# Refining a minibinder against a bacterial DUF177 domain-containing protein

The target is a bacterial DUF177 domain-containing protein: MFSRVPRLGLSSRVRDPFVNIDIGSILAGQVAELPISGRVPVEAFEDVTFAQPGEVDLTVSRAAQGILLRGRVRVHGEGCCSRCLEPVAVDLDEEVDEAIVPESEEQRDPLALDNVLSGTVLDVDDLVRQTVDAALPLRLICKEDCAGLCPRCGANRNDGACACIEEESDGQS

The starting minibinder has this sequence: MKKIIKAVLRKLKDGGYILFIRDRDGKIKVPNKPDLLELLKKVKTKKEALDLARRIAKEYIIEKYGPDDNKIRIKIKLN

All effects described here are computed from the interfaces of predicted structures, and neither structures nor outcomes are measured.

## Strands 1 and 5

The pair of changes V8P/K75I is predicted to outperform the starting design by a wide margin. On binder strand 1, Val8 only grazes target Leu111, Ala112 and Leu113, whereas Pro8 settles against Leu113. On strand 5, Lys75 forms a salt bridge with target Glu98 and touches Ala134. Ile75 gives up the bridge and lies against both Gln130 and Ala134 of a target helix.

Nearby, binder Ile72 gains contact with target Leu138, and the backbone of binder Ile76 hydrogen-bonds to target Asp133. In exchange, binder Arg54 and Ile74 lose hydrogen bonds to the target backbone, and binder Ile61 leaves Leu138. The strand appears to find a better seat on the helix, although this design cannot divide the credit between its changes. It becomes the template, the best design so far, on which further changes are made.

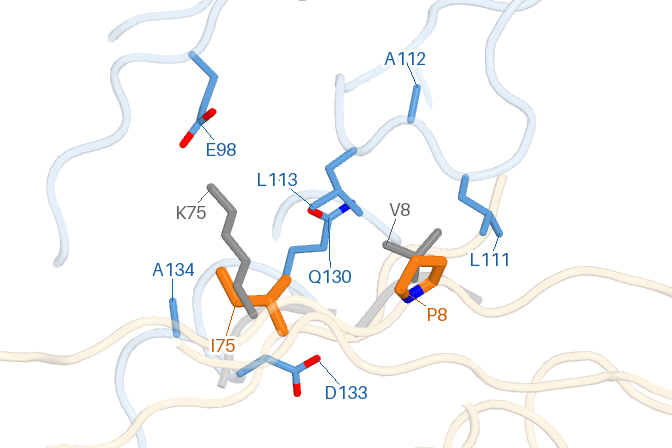
V8P and K75I with target Glu98, Leu111 to Leu113, Gln130, Asp133 and Ala134, showing old side chains in gray, new ones in orange and target residues in blue. Only one of the repeated predictions is pictured each time, with dashes for its possible hydrogen bonds; the discussion ignores those that don't recur across predictions.

The next change to consider is I75P: predicted binding worsens sharply. Binder Ile75 rests on target Gln130 and Ala134, but the proline variant cannot be placed reliably on the target. Proline lacks a backbone NH and restricts backbone angles, so it may distort strand 5 even though strand 1 accommodates it. The template keeps Ile75.

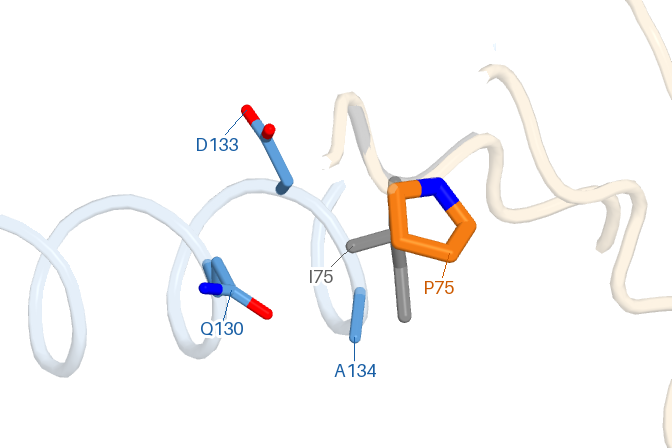
I75P laid onto the template's pose, beside target Gln130, Asp133 and Ala134.

## Helix 2 and the loops

The interaction between the target and the F20H/K46P variant is predicted to suffer. In the template, loop residue Phe20 lies against target Leu111, and Lys46 in helix 2 pairs with target Asp123. Neither replacement keeps a stable contact, and binder Ile72 also loses target Leu138. Histidine is a more polar partner for leucine, while proline removes a charge and may disturb the helix. Either could explain the decline, and neither is kept.

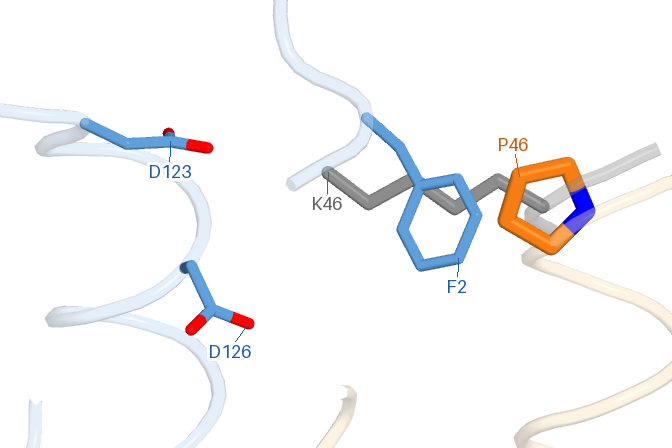
K46P with target Phe2, Asp123 and Asp126.

Set against the template, K46L/D68E is predicted to perform far worse. Binder Lys46 and Asp68 form salt bridges with target Asp123 and Arg139, respectively, but the variant has no dependable binding arrangement to compare. Leucine cannot form a salt bridge, whereas glutamate preserves the charge of aspartate. Suspicion therefore falls on position 46, although neither design that alters it does so alone. Both changes are dropped.

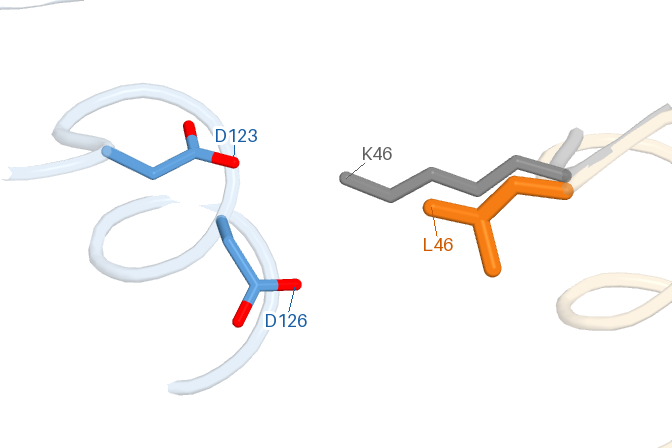
K46L superimposed on the template's pose, near target Asp123 and Asp126.

With K71R, predicted binding improves. Neither lysine nor arginine at this binder loop position makes lasting contact with the target. The gains appear elsewhere: binder Ile61 returns to target Leu138, and binder Arg73 adds a hydrogen bond to the backbone of target Ala134. The effect seems indirect, and the contacts do not reveal how it arises. Arg71 joins the template.

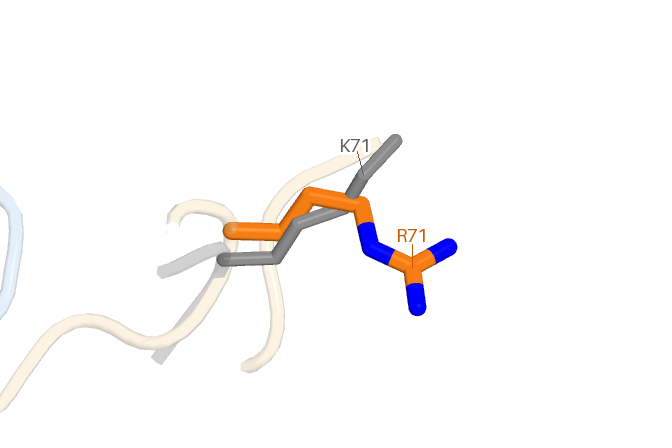
K71R, with no target residue close enough to be drawn.

## Around the target helix at Ala134

The modelled interaction between the target and the K58Y/R73W variant suffers greatly. Binder Lys58 pairs with target Glu46, touches Leu138 and hydrogen-bonds to that leucine's backbone. Binder Arg73 lies along target Ala134 to Pro137 and hydrogen-bonds to the backbone of Ala134 and Ala135. With two aromatic rings in their place, no trustworthy complex emerges. Long, flexible, basic side chains can pack and donate hydrogen bonds at once, a combination that rigid rings probably cannot reproduce here. The template is unchanged.

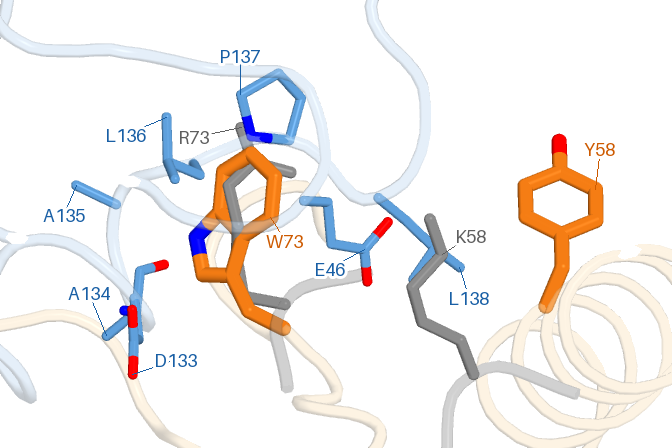
K58Y and R73W with target Glu46 and Asp133 to Leu138.

The reversion I75K is predicted to fall far short of the template. Binder Ile75 now touches target Gln130, Asp133 and Ala134. Lysine keeps only Ala134 of these and recovers its salt bridge with target Glu98. Binder Asp51 also gains a bridge to target Arg129, and binder Arg54 regains a hydrogen bond, but binder Arg10, Arg73 and Ile76 each lose one.

Because this change stands alone, it shows that position 75 matters in its own right. A close nonpolar fit against the helix appears to be worth more than the added salt bridges, so Ile75 stays.

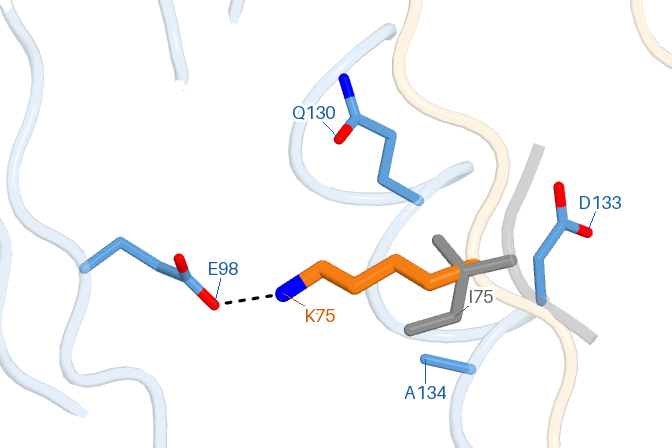
I75K with target Glu98, Gln130, Asp133 and Ala134.

For R73F, the computed consequence is much weaker binding. The variant finds no convincing position on the target. Phenylalanine offers a packing surface, but its side chain cannot donate the hydrogen bonds that binder Arg73 makes to the backbone of target Ala134 and Ala135, which plausibly explains the loss. Replacing this arginine is thus costly even with binder Lys58 intact, and the template retains it.

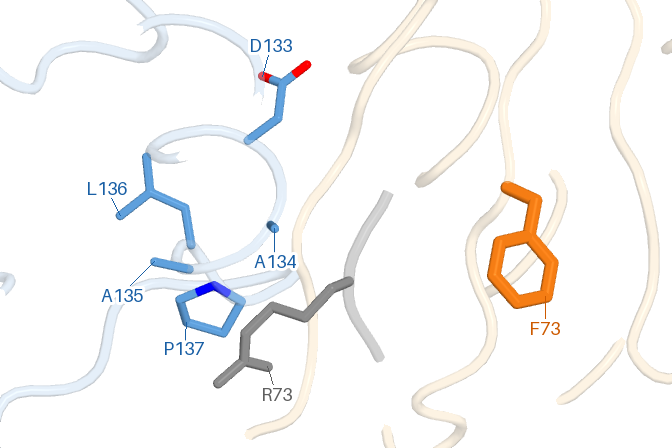
R73F laid onto the template's pose, alongside target Asp133 to Pro137.

## The target loop around Leu113

The interaction of the P8H/P67E variant with the target is expected to suffer severely. Binder Pro8 rests on target Leu113, and binder Pro67 on target Arg139. The variant's placement is too uncertain for new contacts to be assigned. Histidine may be too large or polar for the leucine surface, and glutamate may loosen the binder loop despite having a charge complementary to Arg139. The two effects cannot be separated, and both prolines remain.

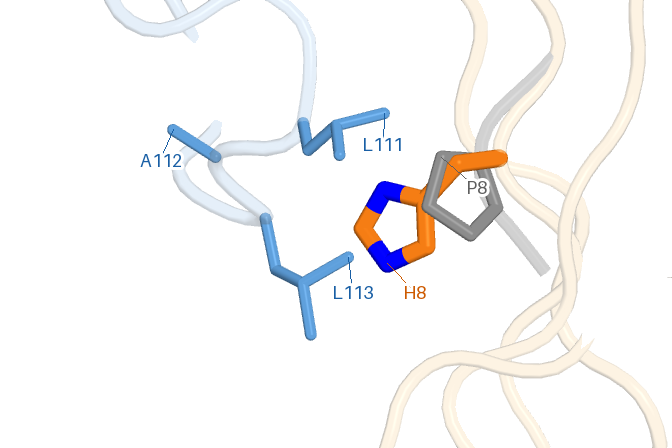
P8H superimposed on the template's pose, near target Leu111, Ala112 and Leu113.

The single change P8I is predicted to underperform the template by a large margin. Binder Ile8 meets target Leu111 instead of Leu113. Binder Lys6 loses Leu113 as well, and binder Arg10 loses both its packing against target Pro110 and its hydrogen bond to that residue's backbone. Hydrophobicity alone is evidently insufficient. Proline's compact ring may shape strand 1 so that its neighbors reach the target loop, and Pro8 is kept.

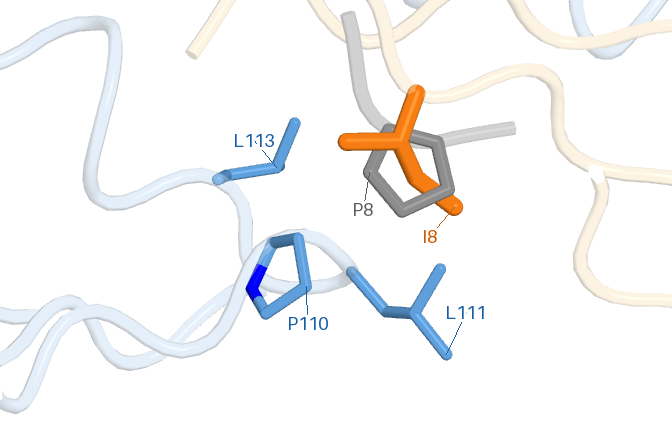
P8I with target Pro110, Leu111 and Leu113.

## Side chains facing target Asp133

When the change is I75V, predicted binding improves. Binder Val75 touches the same target residues as isoleucine, Gln130, Asp133 and Ala134, while binder Lys77 loses contact with target Leu113. These contacts do not explain the gain. One possibility is that valine, still branched and well suited to a strand but one carbon smaller, fits the helix with less crowding. Val75 is carried into the template.

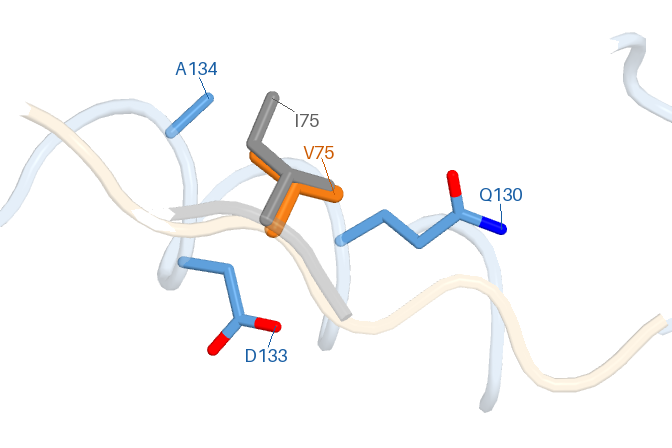
I75V with target Gln130, Asp133 and Ala134.

The predicted interaction between the target and the R54W variant suffers. From binder helix 2, Arg54 forms salt bridges with target Glu46 and Asp133 and lies against Phe45 and Glu46. Tryptophan still touches both acidic residues but cannot balance their charge, and it loses Phe45. Binder Ile61 also leaves target Leu138. Added contacts from binder Pro8 to target Leu111 and from binder Lys77 to target Leu113 apparently do not compensate, so Arg54 stays.

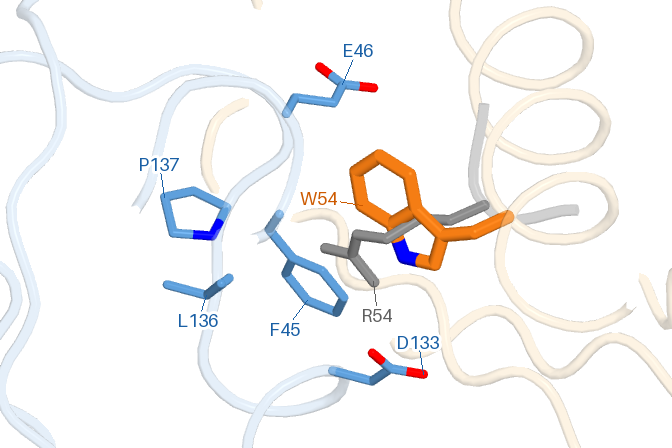
R54W with target Phe45, Glu46, Asp133, Leu136 and Pro137.

## The binder's N-terminal region and the surface near target Leu138

The combination K2P/N70V is predicted to stand far below the template. Binder Lys2 forms a salt bridge with target Glu94, whereas Pro2 has no persistent partner. Binder position 70 remains marginal, brushing target Pro137 as asparagine and Leu138 as valine. Strand 5 also loses contacts: Arg73 its hydrogen bond to target Ala134, Ile74 its hold on target Leu138, and Val75 its hold on target Gln130. The missing bridge, an altered loop before the strand, or both may be responsible. Neither change is adopted.

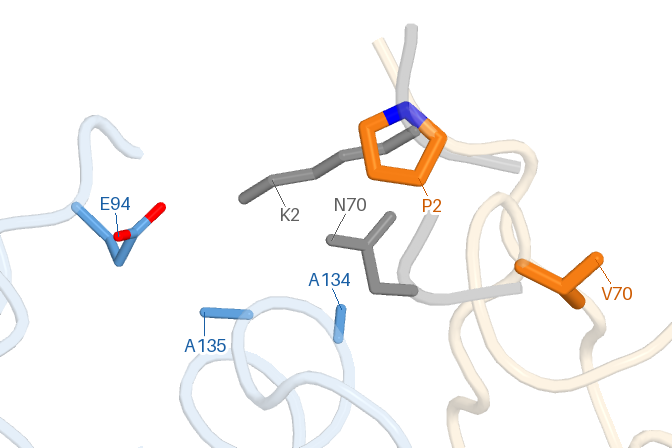
K2P and N70V with target Glu94, Ala134 and Ala135.

In the case of I61V/V75I, computed binding worsens. Position 61 in binder helix 2 still touches target Leu138, position 75 keeps its partners on the target helix, and binder Pro8 even gains target Leu111. The contacts offer no clear cause. The result agrees with the earlier preference for Val75, which leaves the effect of shortening Ile61 unknown. The template remains as it is.

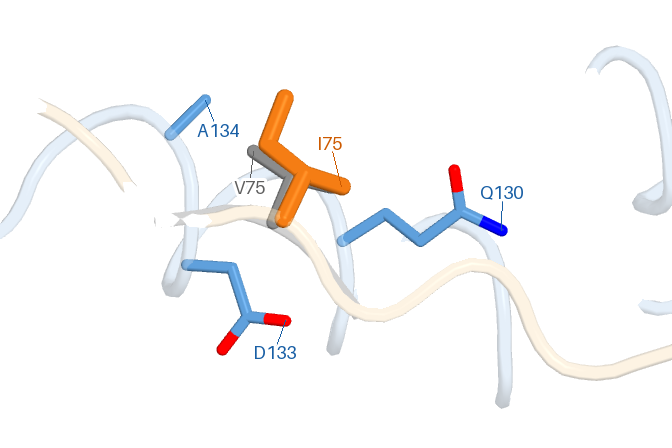
V75I with target Gln130, Asp133 and Ala134.

The target's interaction with the K6N variant is predicted to weaken. On binder strand 1, Asn6 touches target Leu113 as lysine does, but binder Pro8 loses that leucine and binder Lys77 loses a hydrogen bond to target Asn115. Binder Ile4 gains contact with target Ala134. The longer carbon chain of lysine may support the packing around Leu113 better than a short amide, and Lys6 is retained.

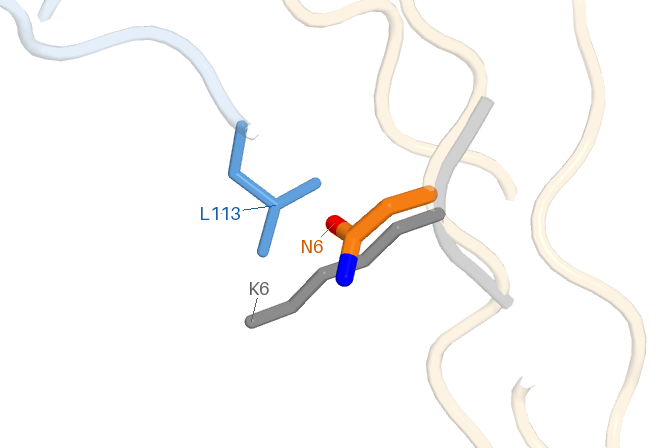
K6N beside target Leu113.

## What the target wants from a binder

The best design overall carries V8P/K71R/K75V. Its interface is modelled with confidence, and it is predicted to bind far better than the starting design.

Its sequence is: MKKIIKAPLRKLKDGGYILFIRDRDGKIKVPNKPDLLELLKKVKTKKEALDLARRIAKEYIIEKYGPDDNRIRIVIKLN

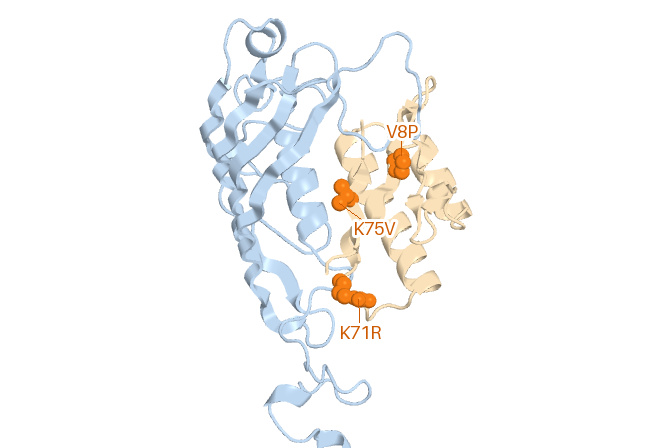
The whole final complex, with the target in pale blue, the binder in pale orange and the side chains changed by V8P/K71R/K75V as orange spheres.

The predictions favor a binder that lays strand 5 closely along the target helix. Binder position 75 does best with a small, branched, nonpolar side chain: valine surpasses isoleucine, which far surpasses lysine and proline. Position 73 favors arginine, which combines packing with hydrogen bonds to the target backbone. Arginine is also preferred to lysine at position 71, apparently for indirect reasons.

At the target loop from Pro110 to Leu113, the predictions favor binder Pro8 and Lys6, with binder Arg10 bonding to the loop's backbone and binder Phe20 covering Leu111. Binder Ile61, Ile72 and Ile74 supply a nonpolar surface for target Leu138. The target's acidic residues meet basic partners, with the clearest evidence for binder Arg54 between Glu46 and Asp133. Binder Lys2, Lys46 and Lys58 also form salt bridges, but are tested only alongside other changes.

The predictions argue against aromatic replacements for binder Arg54 or Arg73, against proline or lysine at position 75, and against exchanging Pro8 for a bulkier residue. They also discourage pursuing a salt bridge with target Glu98 at the expense of a close fit against the helix.